# Side-chain changes in an antibody against biphenyl 2,3-dioxygenase

Target, a sequence from bacterial biphenyl 2,3-dioxygenase: MQITIAKKDEILEGGRKMFAVGEKRLALFNVGGEYYCIGDICSHDDGPVAEGECDGYSIECPRHGAKFDLRDGSVLSFPAIRGIPSYPVEIVGDELTIDIDELLDTLSS

Starting antibody Fv: VH: EVQLQQSGAELVKPGASVKLSCTSSGFKYNIGFMQWVKQRPEEGLEWIGRIDIRNGDTKYDPKFQGKATITVDTSSNTAYLQLNSLTSEDTALYYCTRGDVIQGPGMDYWGQGTLVTVSA VL: DIQMTQSPASLSASVGETVTITCRASGNIRYRVSWFQQKQGKSPQLLVYSADLRADGVPSRFSGSGSGTQYSLKINSLQPEDFGTYYCQHFGYNQATFGGGTKLEIK

The two are predicted to dock like this:
Amino acid sequence: MQITIAKKDEILEGGRKMFAVGEKRLALFNVGGEYYCIGDICSHDDGPVAEGECDGYSIECPRHGAKFDLRDGSVLSFPAIRGIPSYPVEIVGDELTIDIDELLDTLSS
Amino acid sequence: EVQLQQSGAELVKPGASVKLSCTSSGFKYNIGFMQWVKQRPEEGLEWIGRIDIRNGDTKYDPKFQGKATITVDTSSNTAYLQLNSLTSEDTALYYCTRGDVIQGPGMDYWGQGTLVTVSA
Amino acid sequence: DIQMTQSPASLSASVGETVTITCRASGNIRYRVSWFQQKQGKSPQLLVYSADLRADGVPSRFSGSGSGTQYSLKINSLQPEDFGTYYCQHFGYNQATFGGGTKLEIK
Repeated sequence: MQITIAKKDEILEGGRKMFAVGEKRLALFNVGGEYYCIGDICSHDDGPVAEGECDGYSIECPRHGAKFDLRDGSVLSFPAIRGIPSYPVEIVGDELTIDIDELLDTLSS
Repeated sequence: EVQLQQSGAELVKPGASVKLSCTSSGFKYNIGFMQWVKQRPEEGLEWIGRIDIRNGDTKYDPKFQGKATITVDTSSNTAYLQLNSLTSEDTALYYCTRGDVIQGPGMDYWGQGTLVTVSA
Repeated sequence: DIQMTQSPASLSASVGETVTITCRASGNIRYRVSWFQQKQGKSPQLLVYSADLRADGVPSRFSGSGSGTQYSLKINSLQPEDFGTYYCQHFGYNQATFGGGTKLEIK
């Protein structure tokens, strides 16, 4: 099920928006007019990651420096050894959407 | 526009049951939880439980298991709270609440509250 | 079961002051904290969710913070409309739990 998480003009170049579907905290990034959405939970320490430094497609956890790729959530550096969830963003007119089916399943658990 | 409309005040006798309703309108998506919250006079908020609007799954605070039953009628967008074996402790204002999918616990919108008075 | 201990129970402050309200959870709740405002005779309103995310339309003078077991709501530069009762809430696995509330009154 696709849902709208933001309008395009809401997120300026280099900007980000954090939000939550149920218990799951997420972060949306605008990188060069491209939009990426990841789970905002560092796989190393379970804390928020999206407040860290962003350099190109790399987001660095502010507490221990673990880096993740915004495009797919894959690990880019220690101390993380496991990727984080990635939610492909679809543009429909002026709206940014993601599929939440996996998120809805975890809400039921 | 999003609205939660609750049923009117109830005056009931001890030992009876009451069924409260909450009708939603204006939500873009038919997903999430309808939740119920109790507030006794001059007291704080107590979470009663929730129902998943899609599949009818319920969760209750342990203090309300056996006391409360939450149901939903998806054809009318109406959730219900049934309270059994009423006592003076059940005299309270009862809120329904539901939210936008992207704002965490799903408590962005609240009904106006239904006062239940349990009186001999 | 997670218990939420909210403090203080009541607080007097003047317009323009900054206040902080605190909630302590009985276990690690991993940022799953919301904050609500309730004005007398009105329904509660969501202010903050996921520990520090501001709900739509909420002024920037409201901010949440915290981690682990301890979380706070800060209100900068109090306005007349900010007086009322504030509740923290944990939302998790099988239940949600409200704190006991903090009544914020005009000094």

The site spanned the target's first residues, its Met18–Arg25 stretch and its C-terminal tail. Heavy CDR-H3 paired backbone to backbone with target Ala20, while the light chain met target Glu23 and Arg25. Antibody residues are labelled heavy or light and numbered sequentially along each chain. All structures and binding changes here were computed, not measured.

Each step was compared with the reference, the best design up to that point.

## Step 1

Light Tyr31→Arg replaced a ring lying against target Gly47 and Pro48, and light Gly92→Ser changed a residue grazing target Glu23. The pair was computed to be favorable and became the reference. Arginine kept the Pro48 contact but brought positive charge near target Arg25, so the contacts did not readily explain the gain.

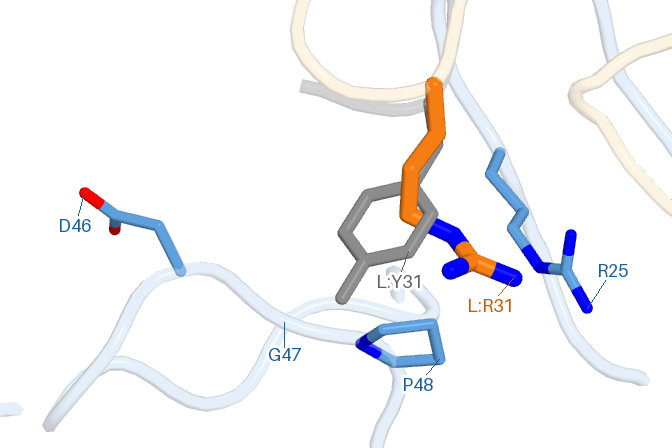
Light Tyr31→Arg near target Arg25 and Pro48, with the old side chain gray, the new one orange and target residues blue. Here and below, any dashes link polar atoms that lie close in one sampled model; the text follows the consensus of the predictions, so the two can differ.

## Step 2

Heavy Arg54→Met, light Tyr49→Ala and light Asp52→Tyr replaced, respectively, a contact with target Leu104, a ring covering target Phe19 and Ala20, and a salt bridge to target Arg25. They were expected to reduce affinity greatly and were dropped. No reliable pose emerged, perhaps because both ring and salt bridge were gone.

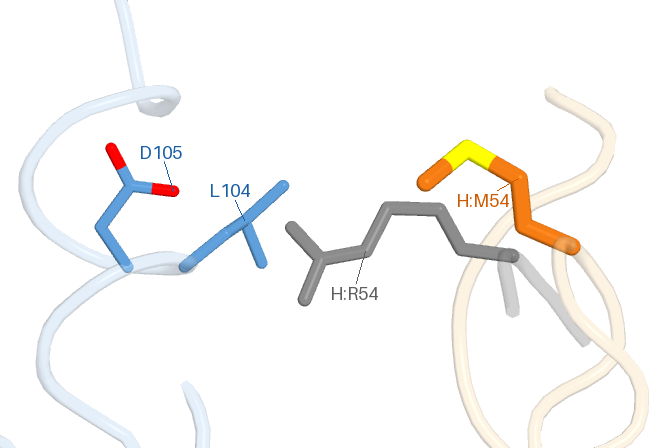
Heavy Arg54→Met, overlaid on the reference pose near target Leu104 and Asp105.

## Step 3

This step combined heavy Lys28→Arg, light Arg32→Leu and light Tyr93→Ile. On the target, the lysine had engaged Thr4 and Glu95, the arginine had salt-bridged Glu23, and the tyrosine had touched Leu107 and Ser108. The modelled interaction got stronger, and all three were kept.

Heavy Arg28 preserved lysine's bonds, and light Leu32 still rested against target Glu23. Light Ile93 hydrogen-bonded to that glutamate through its backbone and touched target Thr106 and Ser109. Heavy Phe33 and Asp52 also engaged the tail, whose improved fit may have outweighed the lost salt bridge.

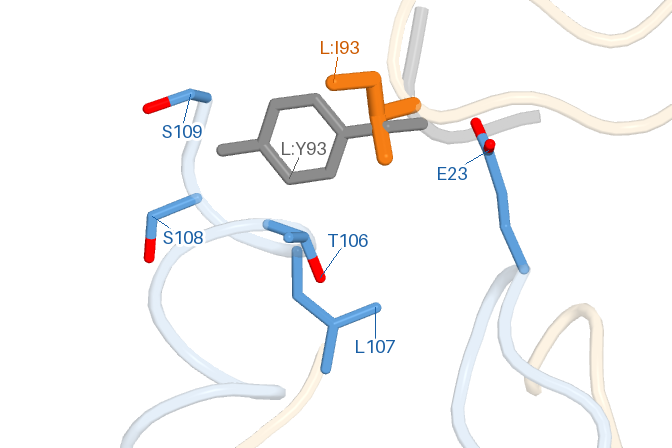
Light Tyr93→Ile beside target Glu23 and Thr106–Ser109.

## Step 4

Heavy Ile31→Arg changed a partner of target Met1, and heavy Arg50→Leu a residue without lasting contact. The pair was computed to be highly unfavorable and was discarded. Heavy Arg31 reached target Met1 and Leu104, possibly too nonpolar a setting for a charge, and heavy Ile102 lost target Ile5.

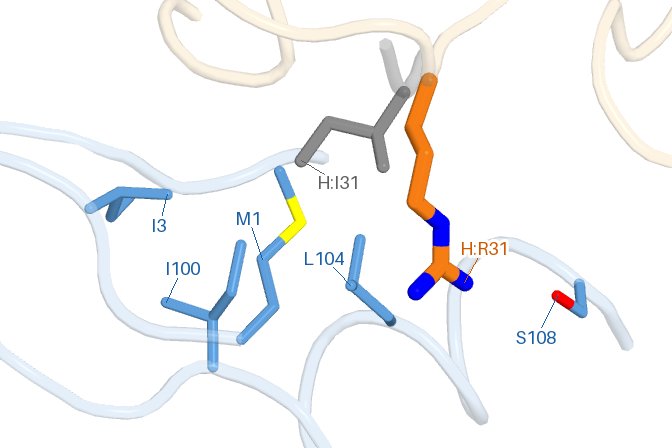
Heavy Ile31→Arg among target Met1, Ile3 and Leu104.

## Step 5

Heavy Gly104→Val and light Ser50→Pro altered residues whose backbones hydrogen-bonded to target Ala20 and Arg25, respectively. The modelled interaction got much weaker, so the reference stood. Both bonds vanished, as did heavy Ile102's hold on target Phe19 and Ala20. Branched valine and rigid proline may each have distorted the backbone.

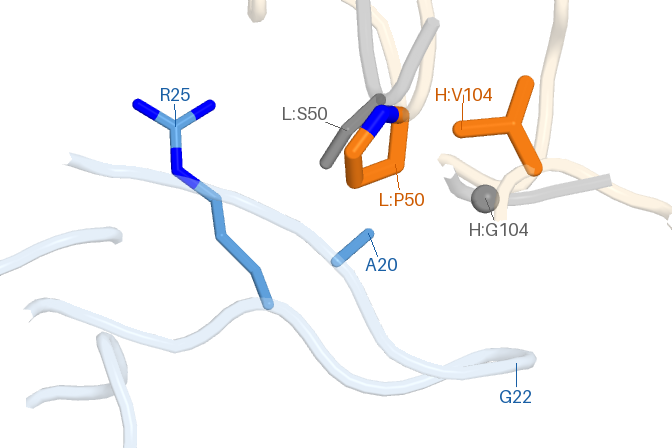
Heavy Gly104→Val and light Ser50→Pro with target Ala20, Gly22 and Arg25.

## Step 6

Light Arg31→Tyr restored the original residue beside target Pro48, while light Leu53→Asp replaced a side chain nestled against target Met18, Phe19 and Arg25. Together they were expected to reduce affinity sharply, and neither was kept. Aspartate formed a salt bridge with Arg25 but gave up leucine's nonpolar packing, probably a poor trade, although the reversion may also have contributed.

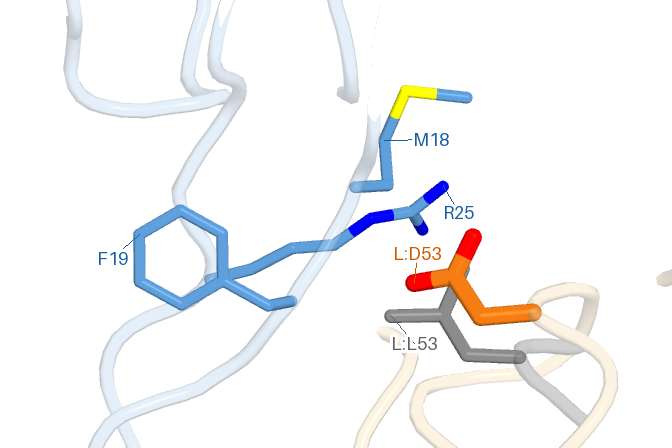
Light Leu53→Asp beside target Met18, Phe19 and Arg25.

## Step 7

Heavy Asp52→Ser changed a hydrogen-bond partner of target Ser108, while light Leu32→His and Ile93→Thr changed neighbours of target Glu23. The modelled interaction was essentially unchanged, and the reference stayed. The Ser108 bond and isoleucine's tail contacts disappeared, perhaps offset as histidine bonded to the Glu23 backbone and heavy Lys59 met target Ser109.

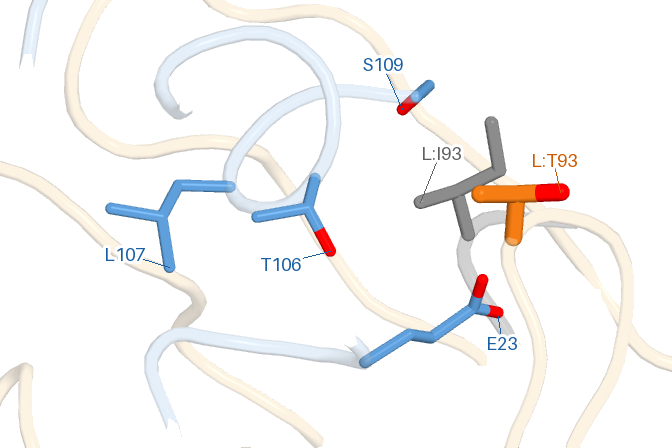
Light Ile93→Thr near target Glu23, Thr106 and Ser109.

## Step 8

Heavy Asn55→Asp and light Ser92→Tyr replaced residues that only brushed target Ser108 and Glu23, respectively. Computed to be strongly unfavorable, they were dropped. Tyrosine settled against Glu23 and aspartate found no lasting partner, leaving the large loss unexplained.

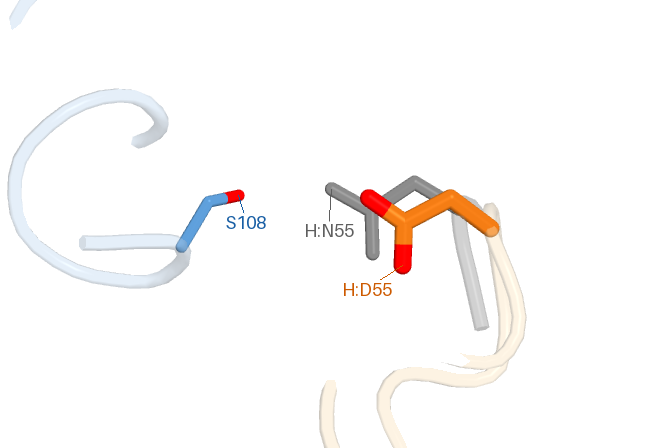
Heavy Asn55→Asp near target Ser108.

## Step 9

Heavy Arg54→Thr removed a glancing contact with target Leu104, and light Arg30→Leu changed a residue with no regular target partner. The modelled interaction became far weaker, and both were discarded. Neither newcomer engaged the target. Heavy Asp52 lost its bond to target Ser108, but that loss had been tolerated in step 7, so the cause remained unclear.

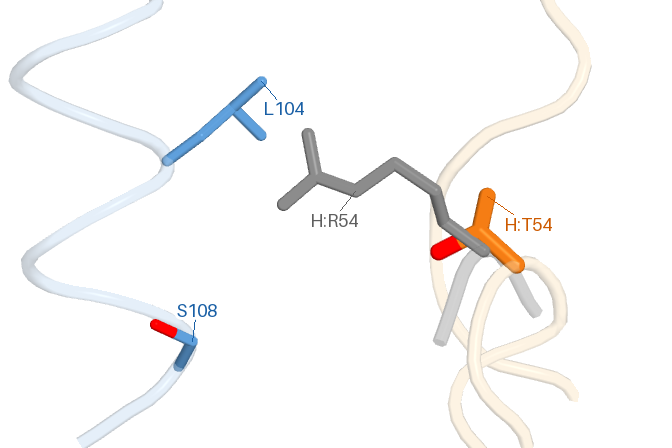
Heavy Arg54→Thr with target Leu104 and Ser108.

## Step 10

Heavy Tyr29→Ser and Ile31→Ala came with light Leu53→Phe. On the target, tyrosine had covered Met1 and Ile3 and hydrogen-bonded to Thr4, isoleucine had touched Met1, and leucine had met Met18, Phe19 and Arg25. The set was expected to reduce affinity severely and was rejected. Its placement was uncertain; shrinking two side chains plausibly removed the support for the target's N-terminus.

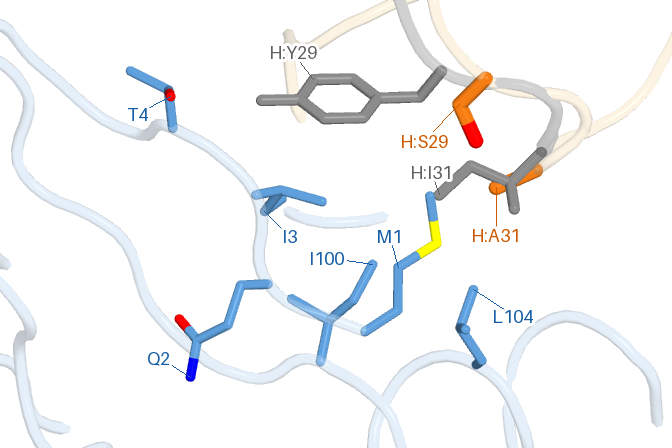
Heavy Tyr29→Ser and Ile31→Ala, overlaid on the reference pose near target Met1–Thr4.

## Step 11

Heavy Gly104→Pro changed a backbone partner of target Ala20, and light Ser92→Asn a residue skimming target Glu23. The pair was computed to be unfavorable and was not kept. Proline touched target Ala20 and Gly22, but the backbone bonds from heavy residues 102–104 to Ala20 were lost. Proline is rigid and lacks an amide hydrogen, which likely disrupted the pairing.

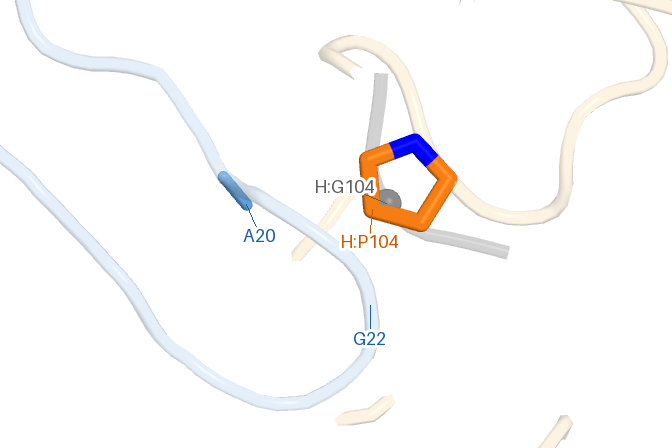
Heavy Gly104→Pro beside target Ala20 and Gly22.

## Step 12

Heavy Pro105→Ile and light Phe91→Ile replaced residues without persistent target contacts. They were expected to enhance affinity and entered the reference.

Heavy Ile105 formed a backbone hydrogen bond with target Gly22 and lay against Gly22 and Glu23, while heavy Arg50 gained a bond to target Ser109. Removing proline frees a backbone amide, which may have extended the pairing. Light Ile91 stayed off the target, though an indirect contribution was possible.

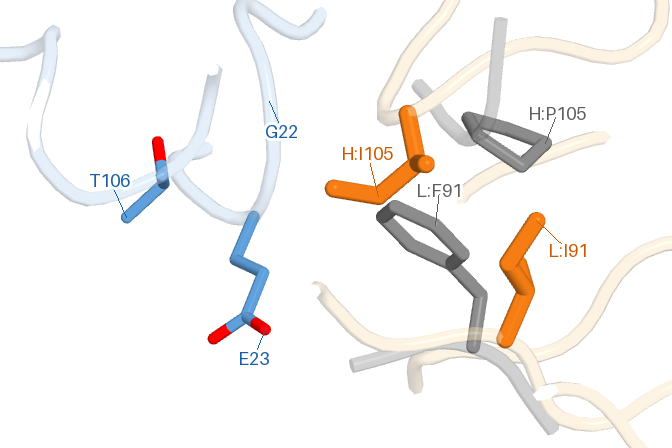
Heavy Pro105→Ile and light Phe91→Ile with target Gly22, Glu23 and Thr106.

## Step 13

Heavy Gly104→Val, at the backbone bond to target Ala20, now accompanied light Leu32→Pro, at a contact with target Glu23. The modelled interaction weakened greatly, leaving the reference in place. Both contacts were lost, valine met target Leu107, and heavy Ile31 and Phe33 let go of the tail. As in steps 5 and 11, the loop seemed to need glycine, though it was never changed alone.

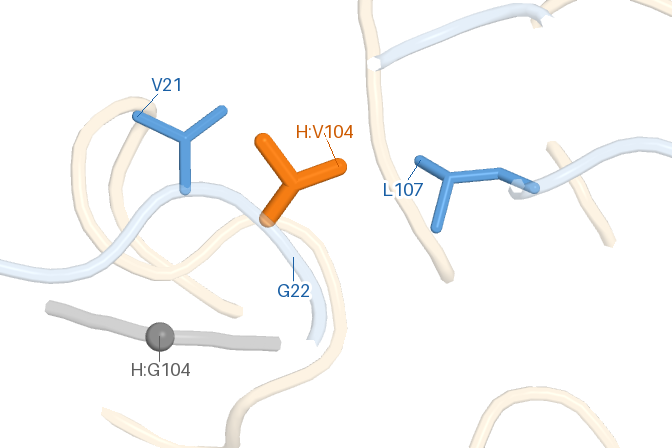
Heavy Gly104→Val near target Val21, Gly22 and Leu107, with the reference overlaid on the new pose.

## Step 14

Heavy Asp52→Tyr replaced a hydrogen-bond partner of target Ser108 and Ser109, and light Leu53→His the side chain against target Met18, Phe19 and Arg25. The combination was computed to be very unfavorable and was dropped. No dependable structure resulted. Tyrosine may have crowded the tail, or histidine may have fitted leucine's site poorly.

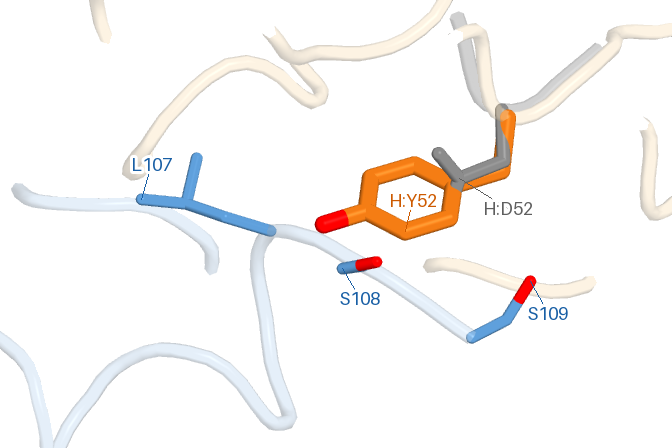
Heavy Asp52→Tyr, overlaid on the reference pose near target Leu107–Ser109.

## Step 15

Heavy Tyr29→Phe removed a hydroxyl from the residue bonded to target Thr4, while heavy Phe33→Tyr added one to the ring against target Leu107 and Ser108. These were expected to reduce affinity markedly, and neither was retained. Heavy Phe29 kept only target Ile3, and heavy Tyr33 scarcely reached Leu107. A hydroxyl apparently suited a polar partner better than a nonpolar one, although the two effects were not separated.

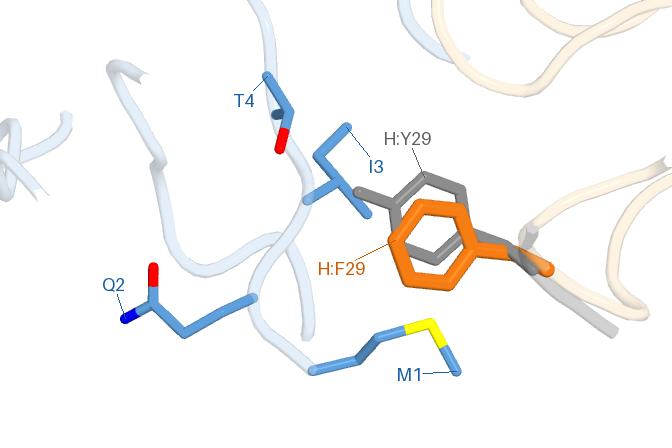
Heavy Tyr29→Phe beside target Met1, Ile3 and Thr4.

## Step 16

Heavy Phe33→Tyr, heavy Val101→Ala and light Asp52→Ser altered, respectively, contacts with the target's tail, Ile3 and Arg25. The modelled interaction got far weaker, and the set was rejected. The antibody could not be placed reliably. Reduced nonpolar packing and the missing salt bridge were plausible causes.

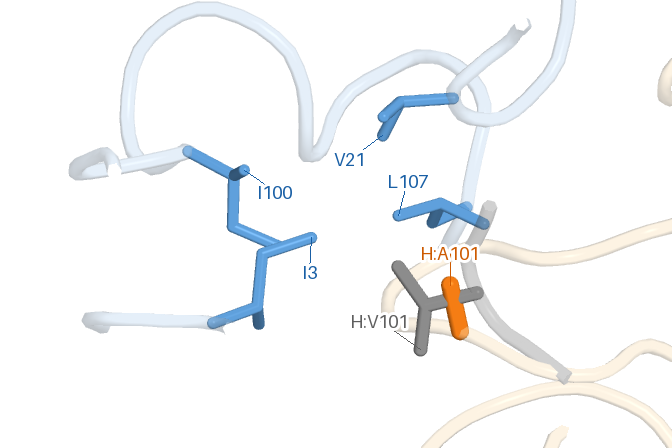
Heavy Val101→Ala, overlaid on the reference pose near target Ile3, Val21 and Leu107.

## The final design

The best design came from step 12: VH: EVQLQQSGAELVKPGASVKLSCTSSGFRYNIGFMQWVKQRPEEGLEWIGRIDIRNGDTKYDPKFQGKATITVDTSSNTAYLQLNSLTSEDTALYYCTRGDVIQGIGMDYWGQGTLVTVSA VL: DIQMTQSPASLSASVGETVTITCRASGNIRRLVSWFQQKQGKSPQLLVYSADLRADGVPSRFSGSGSGTQYSLKINSLQPEDFGTYYCQHISINQATFGGGTKLEIK

It carried heavy Lys28→Arg and Pro105→Ile, with light Tyr31→Arg, Arg32→Leu, Phe91→Ile, Gly92→Ser and Tyr93→Ile. Together these were expected to enhance affinity greatly over the start, and the interface was predicted with confidence.

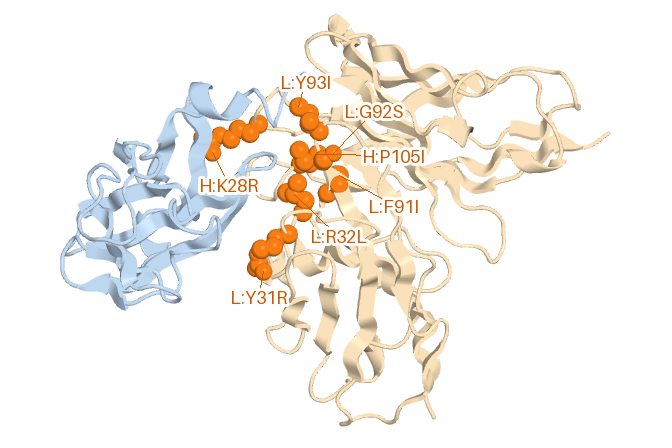
The final complex, with the target pale blue, the antibody pale orange and substituted side chains as orange spheres.

## What this target wants

The predictions favored a CDR-H3 backbone paired with target Ala20 and Gly22, with glycine at heavy 104 and isoleucine rather than proline at heavy 105. Around it, they favored nonpolar or aromatic side chains: heavy Ile31 and Val101 at the target's N-terminus, heavy Ile102 and light Tyr49 and Leu53 around target Phe19, and heavy Phe33 on target Leu107.

The preferred polar contacts joined heavy Tyr29 to target Thr4, a basic heavy 28 to target Glu95, and light Asp52 to target Arg25. Heavy 52 accepted small polar residues, and light 32 and 93 tolerated some variety, with no need for a salt bridge to target Glu23.

Because substitutions came in groups, each individual role was an inference. The predictions argued against charging or shrinking the nonpolar contacts, adding bulk at heavy 52 or 104, and placing proline where the backbone bonded to the target.